# Fitting a nanobody to a loop and helix of a methyltransferase

How can one binder suit both an exposed stretch of backbone and a helix of mixed polar and nonpolar side chains? This site on a methyltransferase from Actinomycetes poses that problem: burying nonpolar surface is favorable, but polar groups that lose water need new partners. The structures and binding outcomes here all come from computation, and none has been measured.

Target sequence: MSNTRQTTSNSHVAPEHHLTGHRWVAMGPAGALGSVHSVEGGFTFKLLTDDGYRGVYPTLDVAQSALYAALLPGSEWPEFREH

Starting nanobody: EVQLVESGGGLVKPGGSLRLSCAASGFTFSSYLMAWFRQAPGKEREFVSAIMSGGRALYADSVKGRFTISRDNAKNSLYLQMNSLRAEDTAVYYCAALDVDYIGSDVDESQVWGQGTLVTVSS

Numbering runs sequentially along each chain and follows no antibody scheme. Each step mutates the working design, the best so far, and is compared with it.

## CDR3 along the target loop

Q: What does I to D at binder position 103 do to the strength of the complex?

A: It is predicted to weaken it, so I103 stays. This CDR3 residue lies against target G52 and R54, whereas the variant cannot be placed reliably. A nearby arginine apparently does not make a carboxylate a good substitute for nonpolar contact.

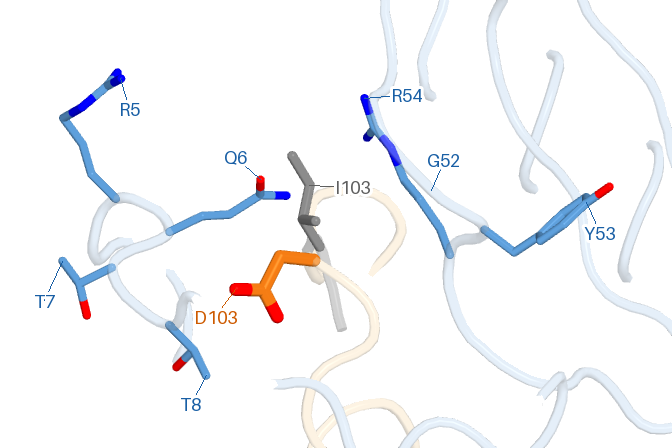
I to D at position 103 near target G52, Y53 and R54, with the old side chain gray, the new one orange and target residues blue. Here and below, any dashes link polar atoms that lie close in one sampled model; only those that persist from model to model count as bonds in the text.

Q: Does L to S at position 98 leave binding better or worse than in the working design?

A: Worse, by prediction, and L98 is kept. Leucine touches target Y57 and V62; serine yields no dependable structure. A small polar group probably leaves this hydrophobic patch poorly covered.

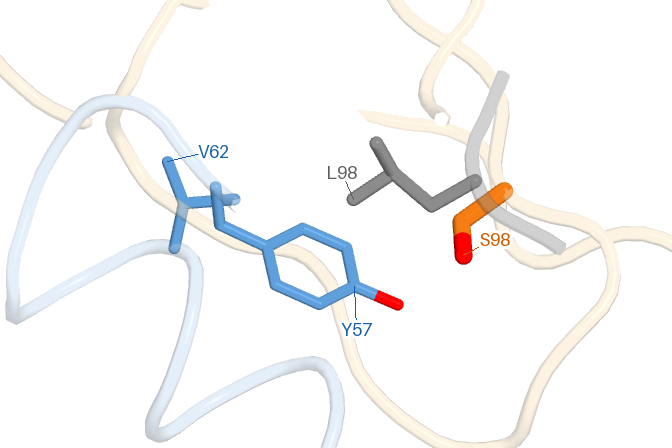
L to S at position 98, overlaid on the earlier pose beside target Y57 and V62.

Q: Does the variant with S to N at position 110 hold the target more tightly?

A: Seemingly yes: the predicted gain is large, and this becomes the working design. Both residues rest on target G55 and hydrogen-bond to the V56 backbone, while binder L98 loses contact with target V62. The longer amide may meet the backbone with better geometry, but the contacts alone do not explain the gain.

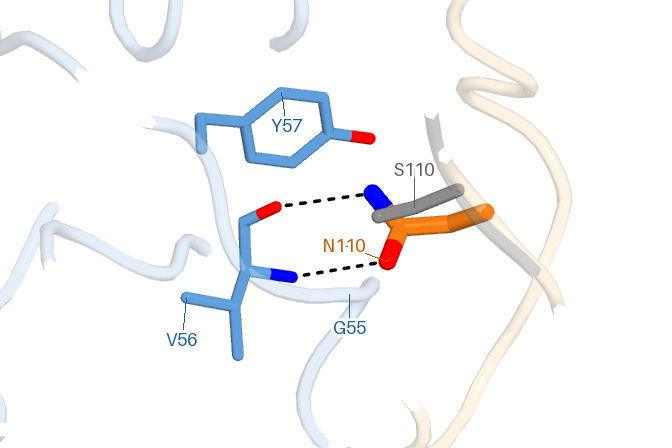
S to N at position 110 beside target G55, V56 and Y57.

Q: Suppose we mutate V to W at position 107. Is that an upgrade for binding?

A: No, a large predicted downgrade, so V107 remains. Tryptophan keeps valine's contact with target V56 and reaches H17, and binder N110 gains a hydrogen bond to target Y57. However, binder G104 loses its backbone hydrogen bond to target G55, suggesting that the bulky ring disturbs the pairing of the loops.

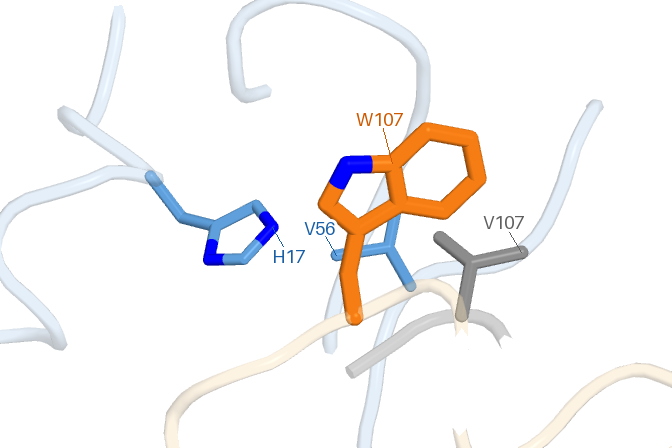
V to W at position 107 with target H17 and V56.

Q: What is D to M at position 99 likely to do to binding?

A: Diminish it greatly, the model predicts, and D99 stays. Aspartate only grazes target Y57, yet the methionine variant has no trustworthy placement. D99 may help shape CDR3, a role that interface contacts would not reveal.

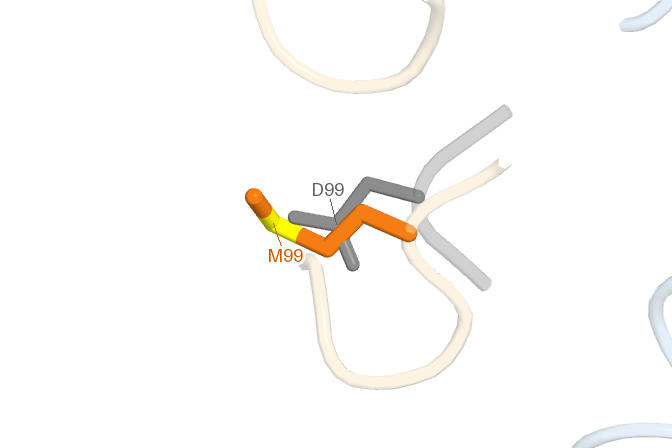
D to M at position 99, with no target residue close enough to draw.

## Where loop meets helix

Q: What does V to W at position 100 do to the strength of the complex?

A: It weakens the modelled complex sharply and is dropped. Either residue meets target A66, A69 and A70 and makes a backbone hydrogen bond to R54; binder L98 also regains target V62. These contacts do not explain the loss, though an indole may crowd the helix.

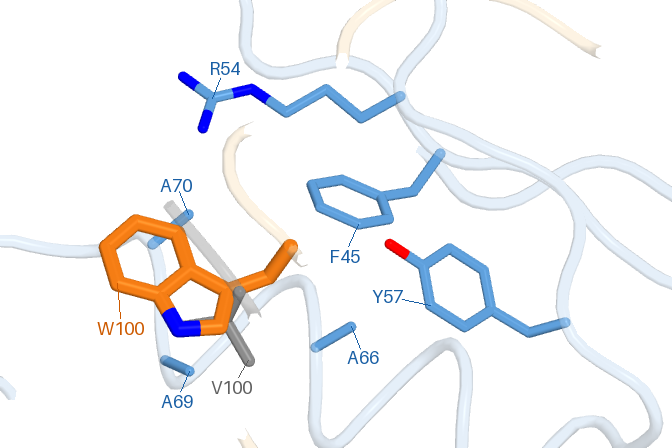
V to W at position 100 among target F45, R54, Y57, A66, A69 and A70.

Q: Is binding better or worse with V to I at position 100?

A: Neither; predicted binding is about equal, and V100 stays. The alanine contacts and backbone hydrogen bond persist. There seems to be room for an extra methylene, but no reward for it.

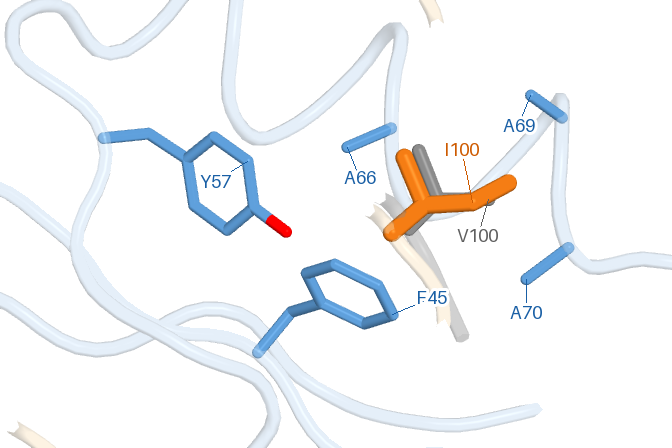
V to I at position 100 near target A66, A69 and A70.

Q: Does the variant with L to I at position 58 and Y to F at position 102 hold on more tightly?

A: Seemingly not; its predicted grip loosens, and neither mutation is kept. In CDR2, residue 58 trades target W77 for D61. In CDR3, residue 102 exchanges packing against target G55 for a backbone hydrogen bond with it. Elsewhere, binder L98 and N110 gain contacts, but V100, I103 and V107 lose target A70, G52 and V56, respectively. Neither mutation can be blamed alone.

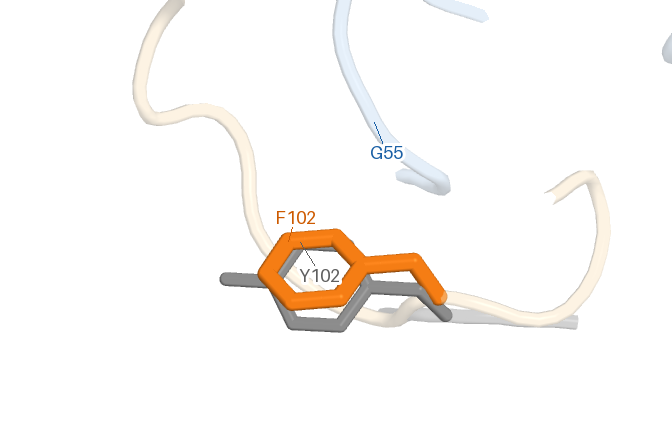
Y to F at position 102 beside target G55.

## CDR1 on the helix, CDR3 on the loop

Q: Suppose we swap L to Y at position 33. Is that an upgrade?

A: No, a steep downgrade in computed binding, so L33 stays. This CDR1 leucine sits against target S65 and A66, and tyrosine leaves the binding arrangement uncertain. The ring may be too large so close to the helix.

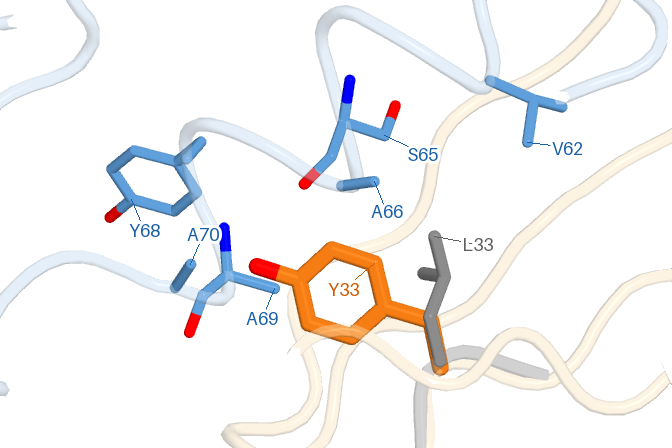
L to Y at position 33, overlaid on the earlier pose near target S65, A66 and A69.

Q: What is N to L at position 110 likely to do to binding?

A: It is expected to diminish it greatly, and N110 is retained. Asparagine touches target G55 and bonds to the V56 backbone; the leucine variant finds no convincing fit. Leucine is similar in size but cannot hydrogen-bond through its side chain, so polarity probably matters here.

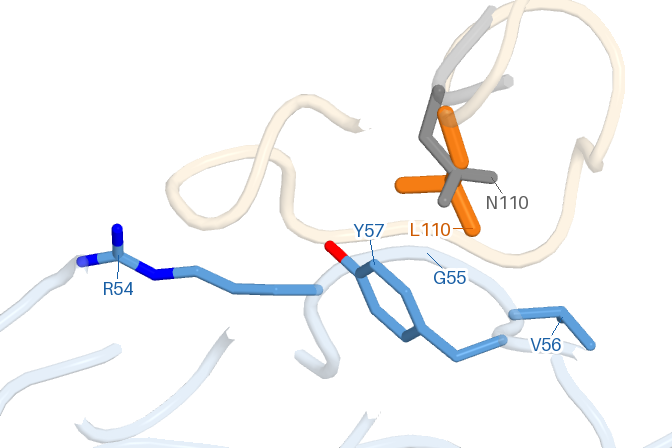
N to L at position 110, overlaid on the earlier pose along target R54 to Y57.

Q: What does L to W at position 33 do to the strength of the complex?

A: It weakens it severely in the prediction, so L33 again stays. No reliable arrangement replaces leucine's fit against target S65 and A66. As with tyrosine, excess bulk is a plausible cause.

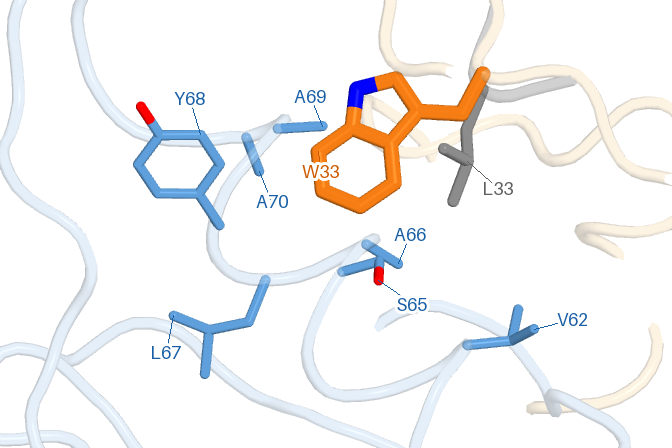
L to W at position 33, overlaid on the earlier pose near target V62 and S65 to A70.

Q: Does Y to T at position 102 leave binding better or worse?

A: Worse, as modelled, and Y102 remains. Tyrosine lies on target G55, while threonine only skims R54 and G55. Binder I103 picks up target D50, but V100 loses target A70 and G104 loses its backbone bond to G55. The ring may help hold CDR3 in register.

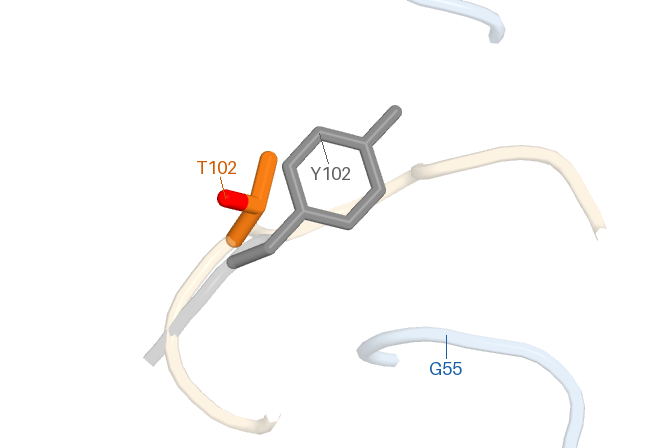
Y to T at position 102 next to target G55.

Q: Does the variant with L to I at position 33 and D to G at position 101 grip more tightly?

A: Seemingly not; its computed grip is far looser, and both mutations are discarded. Residue 33 keeps target A66 but loses S65, and glycine removes D101's salt bridge to target R54. The binder shifts, gaining contacts at target P58, D61 and V62 while losing others at G55, Y68 and A69. The lost charge pair, altered branching or added flexibility could each contribute.

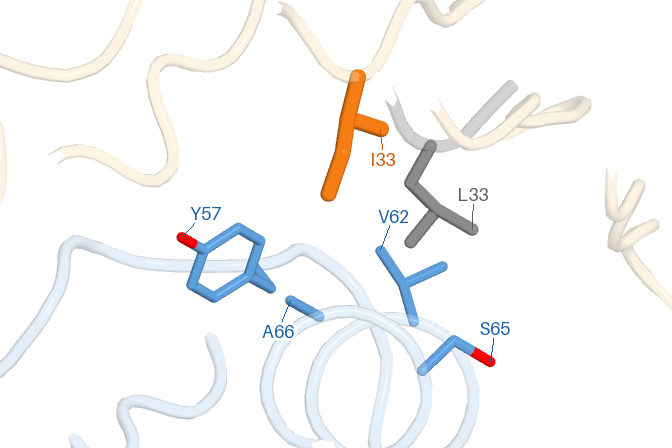
L to I at position 33 with target Y57, V62, S65 and A66.

## CDR2 beside the helix

Q: Suppose we change M to H at position 52 and L to K at position 58. Is that an upgrade?

A: Yes, a predicted upgrade, and both enter the working design. Before this step, M52 touches target S65, Y68 and W77; H52 touches Y68 and A69. K58 preserves leucine's contact with target W77 and adds a salt bridge to D61 and a hydrogen bond to Q64. Binder S105 also meets target H17. Lysine's nonpolar stem and charged tip seem suited to this mixed surface, though the step does not isolate either mutation.

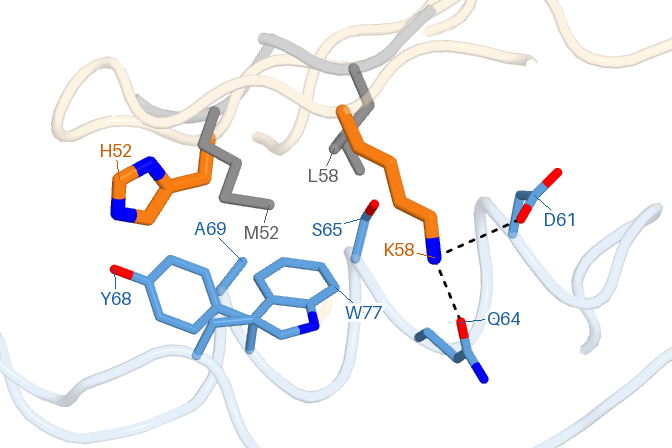
M to H at position 52 and L to K at position 58 with target D61, Q64, Y68, A69 and W77.

## Around target Y57

Q: What is N to S at position 110 likely to do to binding in this background?

A: Diminish it greatly, by prediction, so N110 stays. Serine keeps the target G55 contact and V56 hydrogen bond, and binder F37 and L98 even gain target T59 and V62, respectively. The preference for asparagine recurs, still unexplained by the contacts.

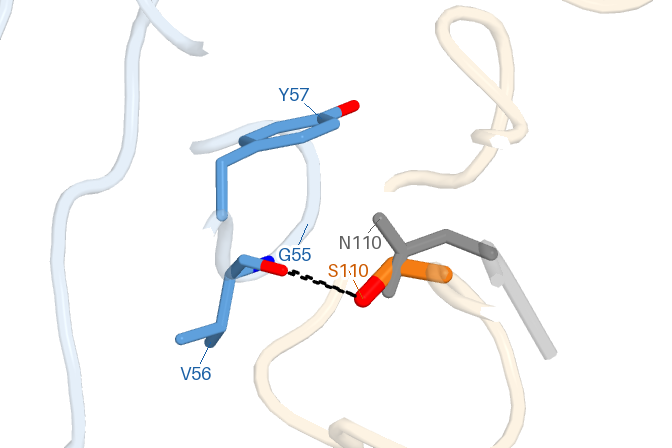
N to S at position 110 beside target G55, V56 and Y57.

Q: What does L to F at position 98 do to the strength of the complex?

A: It strengthens the predicted complex and is carried forward. Leucine here reaches only target Y57, while phenylalanine spans Y57, P58 and V62. Together with the serine result, this suggests that the patch rewards fuller hydrophobic coverage.

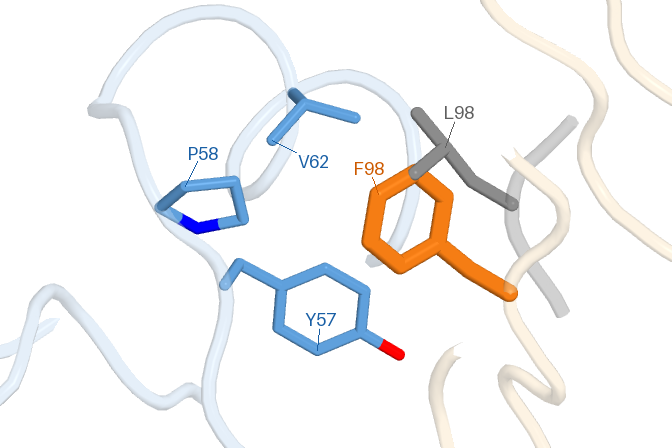
L to F at position 98 with target Y57, P58 and V62.

Q: Do L to V at position 33 and D to L at position 101 leave binding better or worse?

A: Far worse in the model, and neither is kept. V33 retains target S65 but loses A66, and L101 merely brushes R54, without the salt bridge. Binder R56 gains target W77, while V100 loses target A70. Both steps that remove D101 also alter L33, so their effects remain entangled.

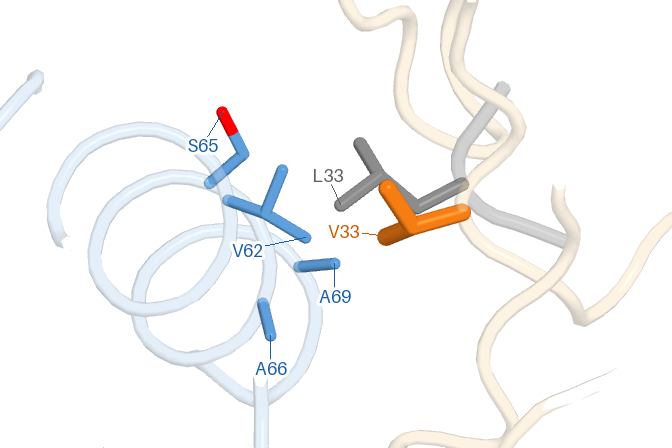
L to V at position 33 near target V62, S65, A66 and A69.

Q: Does the variant with N to Y at position 110 hold the target more tightly?

A: Seemingly not; its predicted hold is far weaker, and N110 remains. Tyrosine keeps the target G55 contact and V56 hydrogen bond and adds Y57, but binder Y102 and V107 lose G55 and V56, respectively. The ring may displace its neighbors.

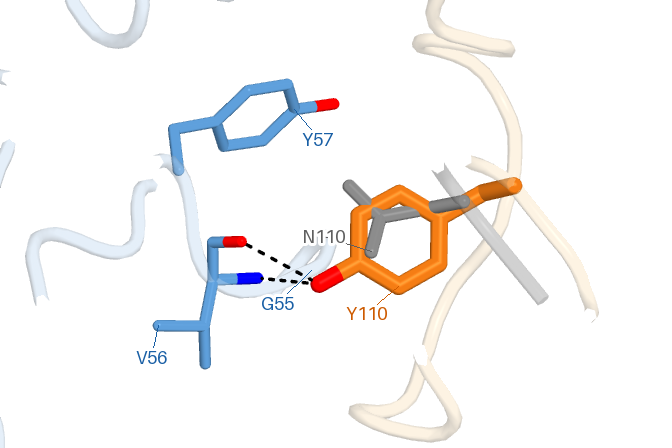
N to Y at position 110 alongside target G55, V56 and Y57.

## The whole interface

The best design carries H52, K58, F98 and N110 and is predicted to bind far better than the start.

Its sequence: EVQLVESGGGLVKPGGSLRLSCAASGFTFSSYLMAWFRQAPGKEREFVSAIHSGGRAKYADSVKGRFTISRDNAKNSLYLQMNSLRAEDTAVYYCAAFDVDYIGSDVDENQVWGQGTLVTVSS

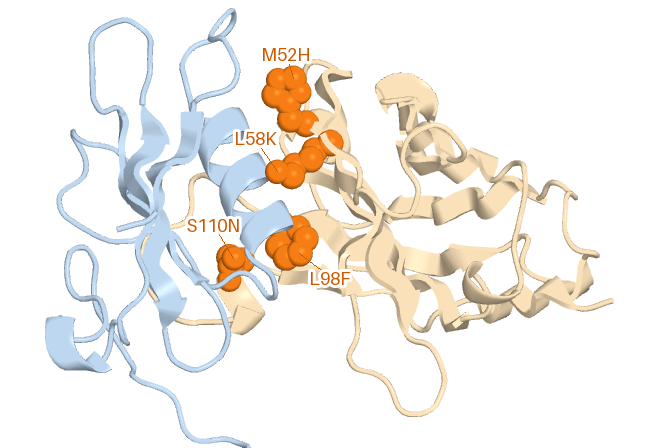
The final complex, with the target pale blue, the binder pale orange and side chains that differ from the start as orange spheres.

Along the target loop, the predictions favor a CDR3 that satisfies exposed backbone through binder G104, Q111 and N110, where asparagine far outperforms serine, leucine and tyrosine. They also favor keeping aromatic Y102, nonpolar I103, the barely contacting D99, and probably D101 opposite target R54.

Toward the helix, they favor phenylalanine at binder position 98, leucine at 33, and valine or isoleucine at 100, with framework F37, F47 and W113 covering the stretch from target P58 to V62. H52 and K58 are favored as a pair, placing a ring by target Y68 and a positive charge by D61.

The predictions argue against large aromatics at binder positions 33, 100, 107 and 110, against small polar replacements at 98, 102 and 103, and against gaining a side-chain contact at the expense of backbone pairing.